Scientist: The site on Ribonuclease P protein component 4 is a helical surface where greasy side chains lie among lysines, arginines and a few acids. How does an 81-residue minibinder accommodate both chemistries?

The target is MNAIMKYNDQYKVRMIAKERIEKLFRLASECYSRDPVLADRYVELARKIGMKCQVRIPKRFKMYFCKECNSFLVPGANSRIRNRPDGKGKVIITCLKCETIKRYPMNREKIQRKKDFIE

The starting binder is YIDDIQKLFEIIVKAAKGGAKSKEEKKIFVLEAMDYLEDYMEKILKKSKDSGKKDKDKDKKEEKKLEKMFTKFLDILLDLL

Predicted complex (target, then binder):
Amino acid sequence: MNAIMKYNDQYKVRMIAKERIEKLFRLASECYSRDPVLADRYVELARKIGMKCQVRIPKRFKMYFCKECNSFLVPGANSRIRNRPDGKGKVIITCLKCETIKRYPMNREKIQRKKDFIE
Amino acid sequence: YIDDIQKLFEIIVKAAKGGAKSKEEKKIFVLEAMDYLEDYMEKILKKSKDSGKKDKDKDKKEEKKLEKMFTKFLDILLDLL
């Protein structure tokens, strides 16, 4: 018995849009070193999908773009990530292009971030 | 192969504007077309890199052209939403 859900068009739109956003961020990551402007375009397209389809960009990607200038953020290149190890677990992300600073509570993400830190 | 990609894109756009699609059906079609175009671009780029390095500067120029054309296609598709 498939009791979880019945597909409808609105649910399907949201699922597919989320997948497209994830792919665009992956494309941005893959092209940043050779063409940072193209990476920024992929971020712009991903945000456009979110607006047109009313889908939030997954929280795990919020550290990888600047809301102010649409830049794809790469730690060590055009962004700086600093940990605050004083027991609060906050992460500070600075966009080096527009100098916007964002603070994130990252207690759960500390373990996941160590696994995903390949950059 | 740029002409072939442009012909494919024109067919996709015509189909997206086609007849009896509801608003949600159009969104699904556009998003799935984007997926297809993204996969197609990745296949072409992988084949270009796998062909070796006999003309590295020429291959980079063609890759940039393809990627820019692809982003324009995606932008046009999203404007249909």
């Amino acid at each position: 018995m498939n009791a979880i859900m019945k597909y409808n068009d609105q649910y399907k739109v949201r699922m597919i849009a989320k997948e497209r956003i994830e792919k665009l961020f992956r494309l941005a990551s893959e092209c940043y070193s050779r063409d940072p402007v193209l990476a920024d375009r992929y971020v712009e397209l991903a945000r456009k999908i979110g607006m047109k389809c009313q889908v939030r960009i997954p929280k795990r990607f919020k550290m990888y773009f600047c809301k102010e200038c649409n830049s794809f953020l790469v730690p060590g290149a055009n962004s700086r990530i600093r940990n605050r190890p004083d027991g609060k677990g906050k992460v500070i992300i600075t966009c080096l292009k527009c100098e916007t600073i964002k603070r994130y509570p990252m207690n759960r993400e500390k373990i996941q971030r160590k696994k995903d830190f390949i950059e | 192969y740029i002409d072939d990609i442009q012909k494919l894109f024109e067919i996709i756009v015509k189909a997206a504007k086609g007849g009896a699609k509801s608003k949600e059906e159009k969104k699904i079609f556009v998003l799935e077309a984007m997926d297809y175009l993204e996969d197609y671009m990745e296949k072409i780029l992988k084949k270009s890199k796998d062909s070796g390095k006999k003309d590295k500067d020429k291959d980079k120029k063609e890759e940039k052209k393809l990627e820019k054309m692809f982003t324009k296609f995606l932008d046009i598709l999203l404007d249909l939403l």

Colleague: Its second and third helices supply hydrophobic packing and salt bridges. All structures and binding effects here are computed, not measured.

Scientist: Would it bind better or worse after K27->N + E67->D?

Colleague: Worse, by prediction. Binder position 27 still rests on target V13, but the shorter acid at 67 loses the salt bridge to target R34 and the packing on L38. Reach may matter, though the edits are not separated.

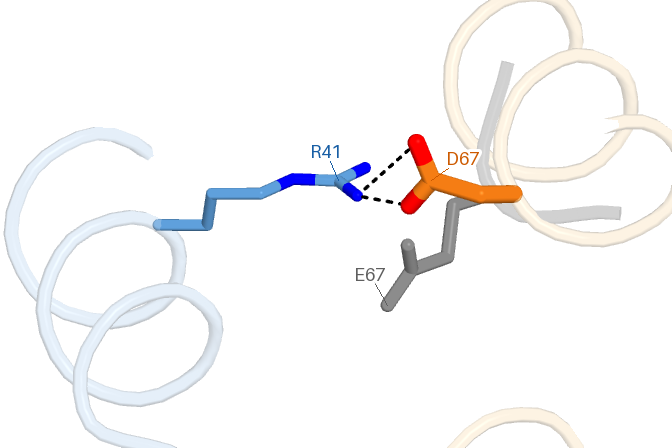
E67->D near target R41, with the old binder laid onto the new pose, the old side chain gray, the new orange and target residues blue. Throughout, dashed lines are the polar contacts of just the one model drawn; the description keeps to bonds found in a majority of the models.

Scientist: Which way does affinity move with L31->A + F70->L?

Colleague: Sharply downward in the model, with no reliable placement of the binder. Its L31 sits against target I16, A17, R20 and C53, a patch alanine probably cannot fill. F70 has no stable target contact here but could share the blame.

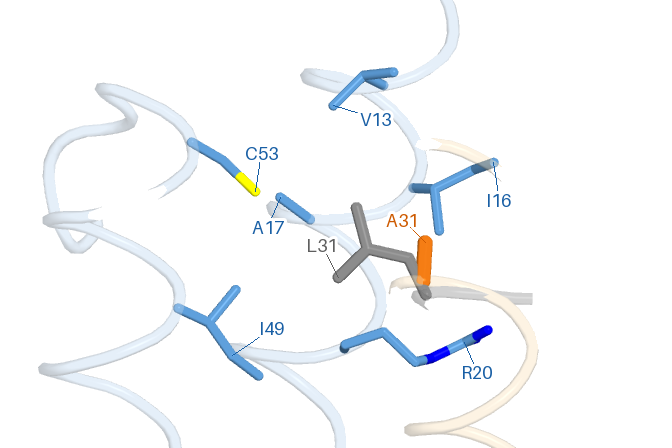
L31->A with target V13, I16, A17, R20, I49 and C53.

Scientist: Is E25->Q + L81->Y likely to harm binding?

Colleague: Yes, likely harmful. Glutamine removes a negative charge near target D9, but the terminal tyrosine only grazes target K52, where leucine packs, and binder L31 loses target C53. Lost packing may outweigh the electrostatic relief.

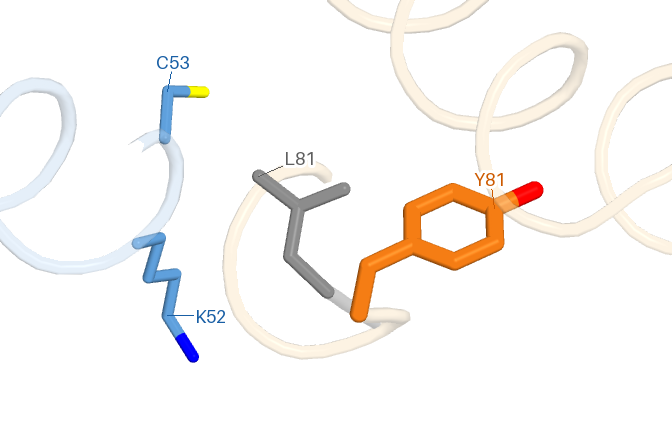
L81->Y with target K52 and C53.

Scientist: What does L74->M do to complex formation?

Colleague: It is predicted to leave it about unchanged. Methionine keeps leucine's contact with target L45 and also reaches L24, so either greasy side chain seems adequate.

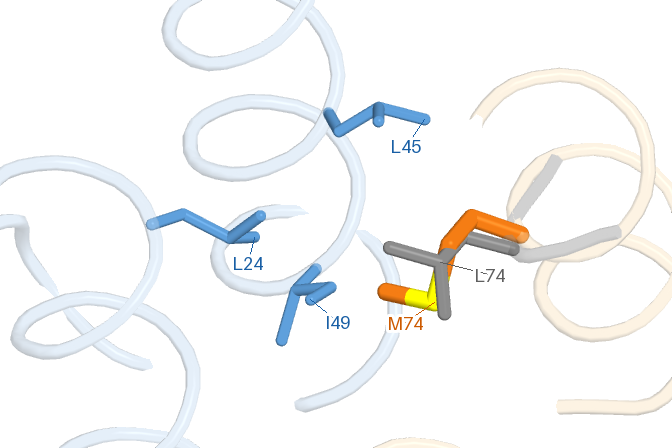
L74->M with target L24, L45 and I49.

Scientist: Does K68->Y raise, lower or preserve binding?

Colleague: It raises predicted binding and enters the current lead. The lysine on helix 3 has no lasting target contact. Tyrosine packs against target D35, L38 and R41, and hydrogen-bonds to D35 and the L38 backbone. A ring with a hydroxyl plausibly suits this partly greasy, partly polar spot.

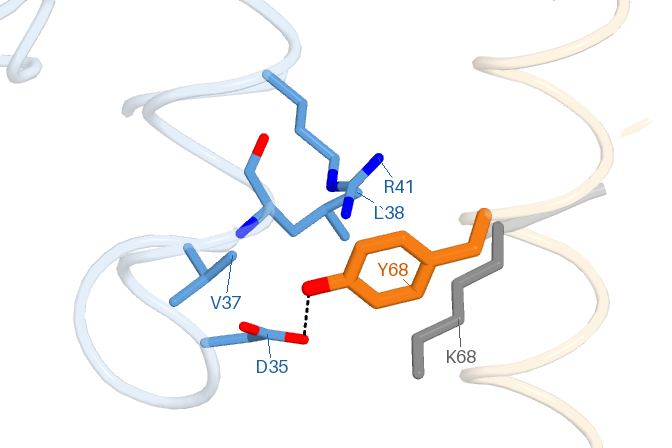
K68->Y with target D35, V37, L38 and R41.

Scientist: Would E42->R + L81->M make a stronger or weaker candidate?

Colleague: Stronger, the model suggests, and both edits join the current lead. Binder E42 pairs with target K23 but lies near the like charge of E30. Arginine bridges to E30 instead, while binder D35 picks up K23. Methionine keeps target K52 and adds C53. Either edit could be responsible.

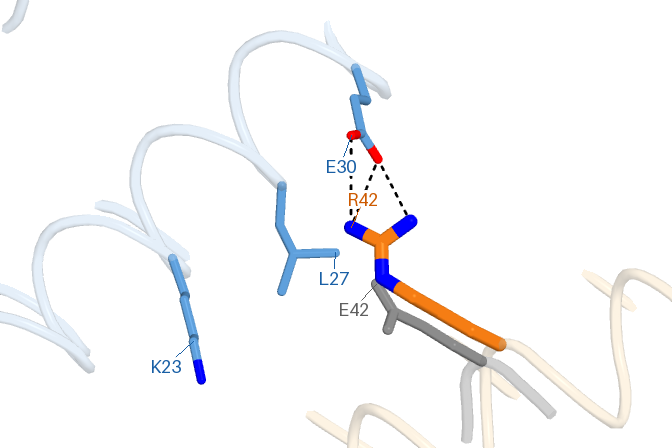
E42->R with target K23, L27 and E30.

Scientist: Better or worse binding after E24->Y + L78->H?

Colleague: Far worse, as predicted, and no dependable complex emerges. In the current lead, E24 lies against target D9, Q10 and V13, and L78 against target K48 and I49. Both ends of the interface change, so the cause is unclear.

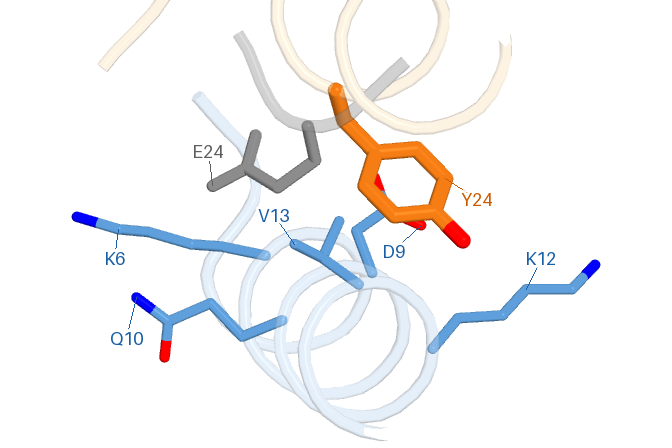
E24->Y with target K6, D9, Q10, K12 and V13.

Scientist: Where does affinity go with E32->R?

Colleague: Computed affinity stays about level. Glutamate only brushes target I16, while arginine packs on it, apparently to little effect. The edit is not kept.

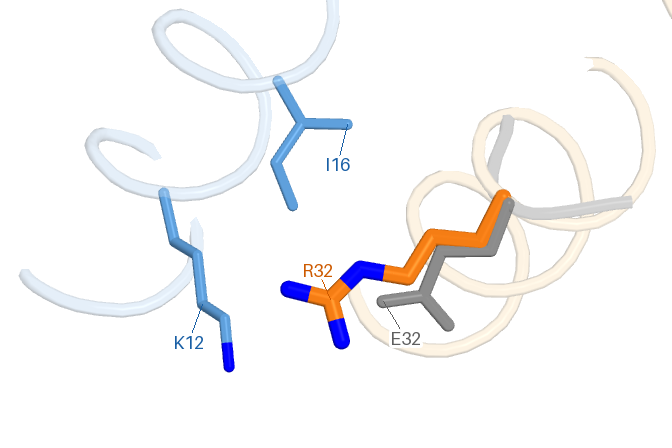
E32->R with target K12 and I16.

Scientist: Is E32->R + L78->H likely to be harmful?

Colleague: Yes, likely very harmful, leaving the binder's position uncertain. Since E32->R alone is neutral, this implicates histidine. Its polar ring may fit poorly against target I49 and the hydrocarbon stem of K48.

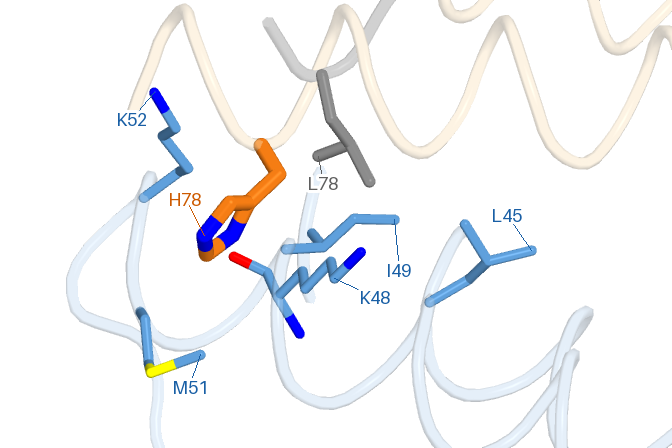
L78->H, laid onto the earlier design's pose, with target L45, K48, I49, M51 and K52.

Scientist: How does T71->R affect complex formation?

Colleague: It is predicted to be disfavoured. Threonine nestles against target Y42 and L45, whereas arginine leaves them for R41. Binder E38 also loses its salt bridge to target R20. A long cation seems ill suited to that snug spot.

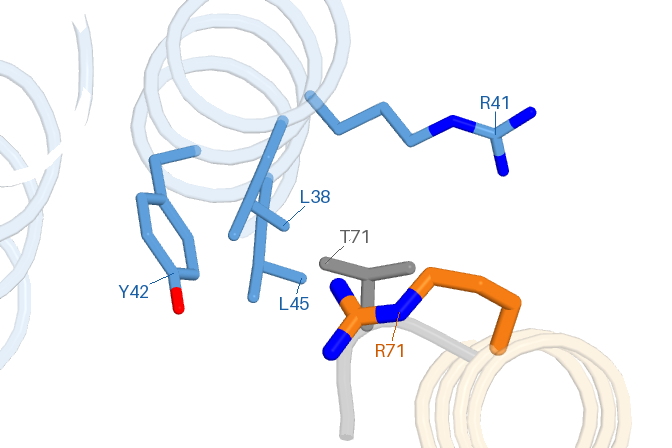
T71->R with target L38, R41, Y42 and L45.

Scientist: Does D59->K + T71->R raise, lower or preserve binding?

Colleague: It lowers predicted binding. Binder position 59 stays off the interface. R71 finds a salt bridge with target E44, but sits near the positive R41 and again abandons Y42 and L45. The new bridge apparently cannot compensate.

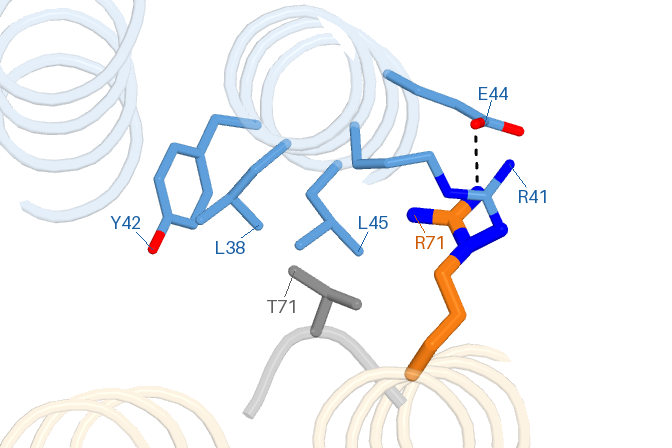
T71->R with target L38, R41, Y42, E44 and L45.

Scientist: Is L78->A a stronger or weaker candidate?

Colleague: Neither; it is predicted to be about equivalent. Alanine keeps target K48 and loses I49, which binder M81 takes up. Histidine's trouble may therefore lie in what it introduces, since leucine's bulk looks dispensable.

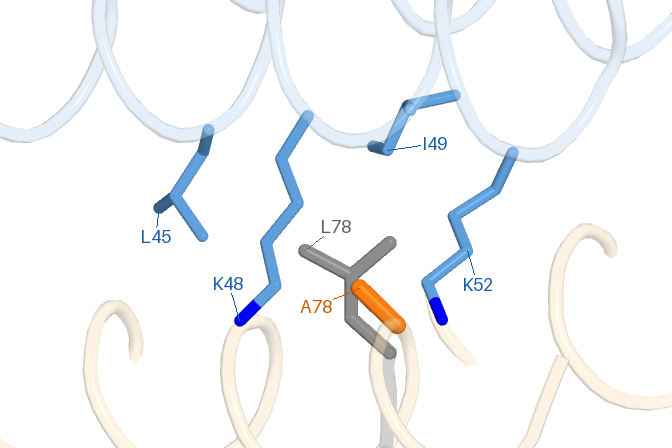
L78->A with target L45, K48, I49 and K52.

Scientist: Would it bind better or worse after K46->R + L77->F?

Colleague: It should bind similarly, the model says. Both edits conserve chemical character, and neither position holds a target contact before or after.

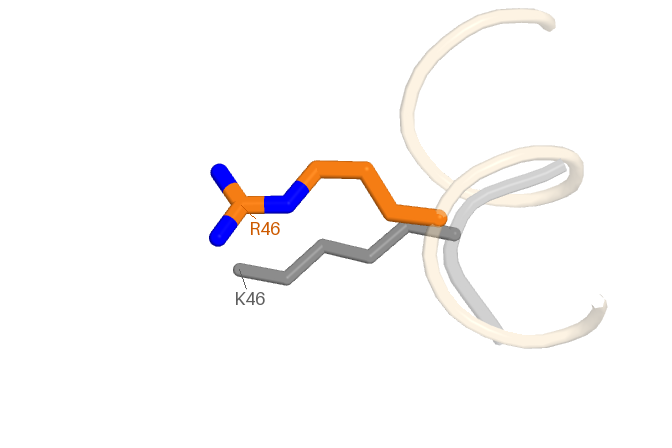
K46->R, with no target residue close enough to draw.

Scientist: Which direction does affinity take with Q6->K?

Colleague: Essentially none, by prediction. This position is on the binder's first helix, and neither side chain engages the target.

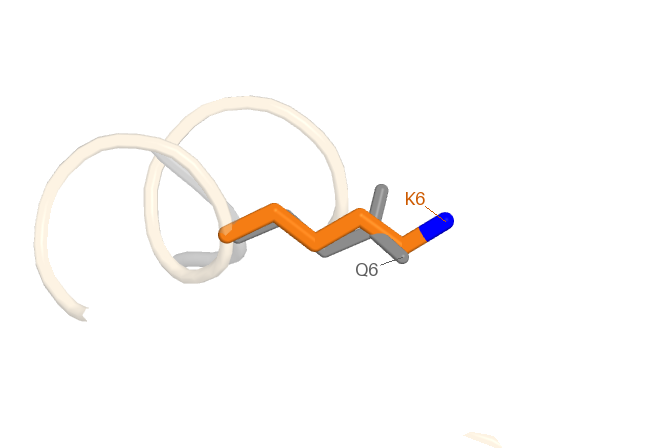
Q6->K, with no target residue within drawing range.

Scientist: Is E67->K likely to hurt binding?

Colleague: Yes, it is expected to. Lysine keeps target L38 and pairs with target D35, but puts a positive charge beside R34, glutamate's former partner. Binder D35 and E38 also lose their bridges to target R20. Charge reversal looks costly here.

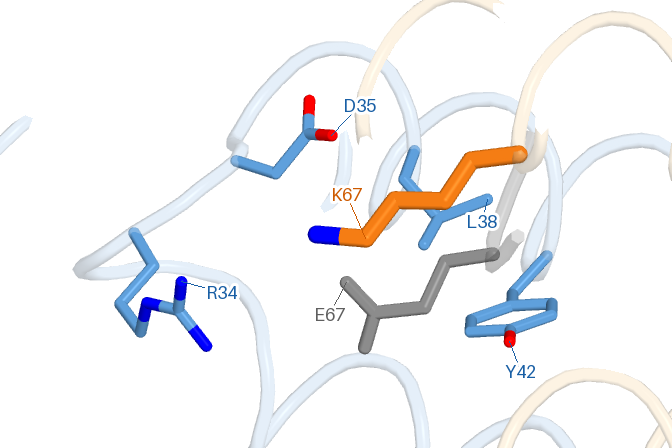
E67->K with target R34, D35, L38 and Y42.

Scientist: What happens to complex formation with I28->M?

Colleague: It is predicted to be largely unaffected. Methionine retains isoleucine's packing on target K12, V13 and I16 and extends to D9, without evident benefit.

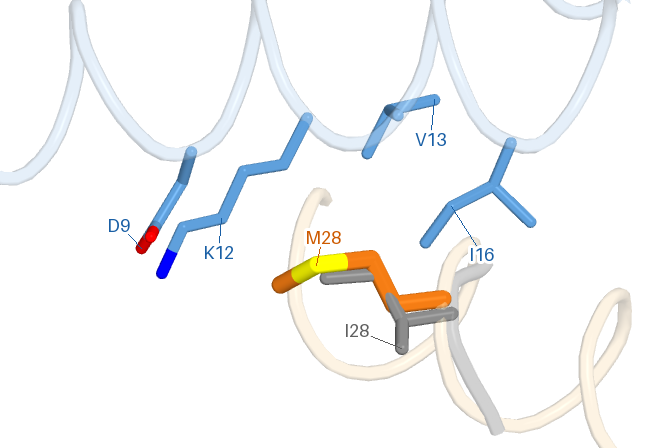
I28->M with target D9, K12, V13 and I16.

Scientist: Does E67->M raise, lower or preserve binding?

Colleague: It lowers modelled binding. Methionine still lies against target L38 but cannot pair with R34, and binder E63 stepping in seems insufficient. Together with the aspartate and lysine variants, this suggests position 67 needs both negative charge and reach.

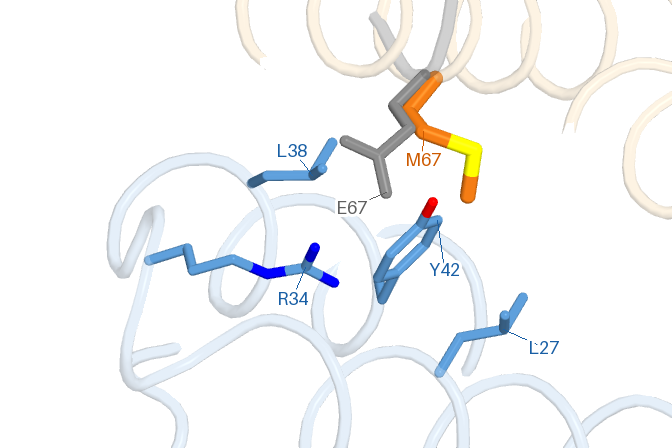
E67->M with target L27, R34, L38 and Y42.

Scientist: Would T71->R + L78->H be a stronger or weaker candidate?

Colleague: Much weaker, by prediction, and the binder shifts on the target. R71 trades target Y42 and L45 for a bridge to target D35. H78 packs on target L45 and K48 and makes a backbone hydrogen bond to K48, but loses I49. The drop exceeds that of T71->R alone, again implicating histidine.

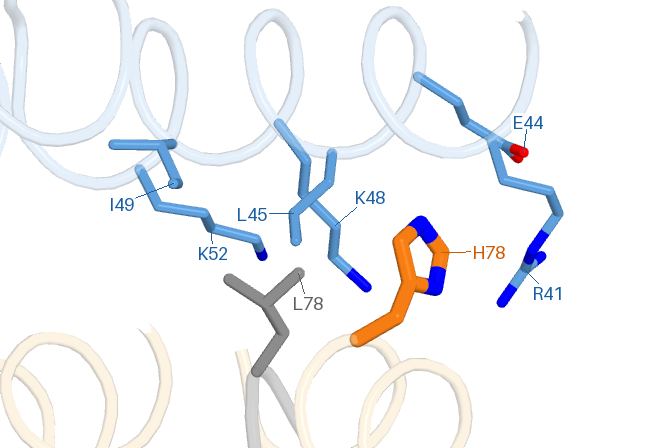
L78->H with target R41, E44, L45, K48, I49 and K52.

Scientist: Which design comes out best overall?

Colleague: The current lead, carrying E42->R + K68->Y + L81->M. It is predicted to bind far better than the start, with a confidently modelled interface.

Its sequence is YIDDIQKLFEIIVKAAKGGAKSKEEKKIFVLEAMDYLEDYMRKILKKSKDSGKKDKDKDKKEEKKLEYMFTKFLDILLDLM

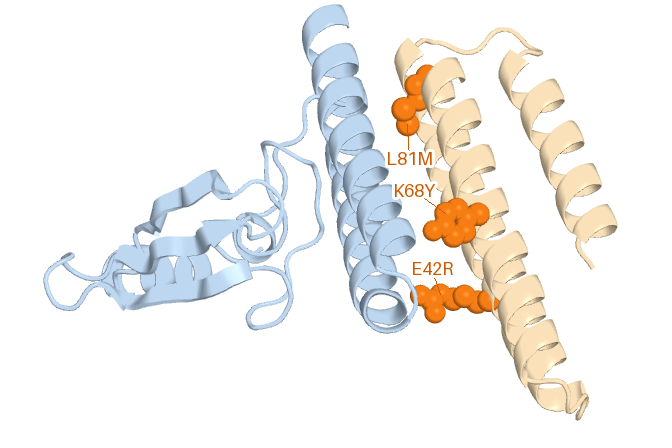
The final complex, with the target pale blue, the binder pale orange and side chains that differ from the start as orange spheres.

Scientist: So what does this target want from a binder?

Colleague: The predictions favour hydrophobic packing flanked by matched charges. On the binder's second helix, that means isoleucine or methionine at 28 and probably leucine at 31, covering target V13, I16 and A17. Acids at binder 35 and 38 meet target R20, and arginine at 42 meets target E30.

On the third helix, they favour glutamate at 67 for target R34, tyrosine at 68 for target D35, L38 and R41, and compact threonine at 71 against target Y42 and L45. Leucine or methionine serves at 74, leucine or alanine at 78, and aspartate at 75 pairs with target K48. Methionine at the tail covers target K52 and C53, though its own contribution is not isolated.

They argue against histidine at 78, arginine at 71, and removing or reversing the charge at 67. Shortening that acid or shrinking L31 also looks risky, although each is tested only alongside another edit.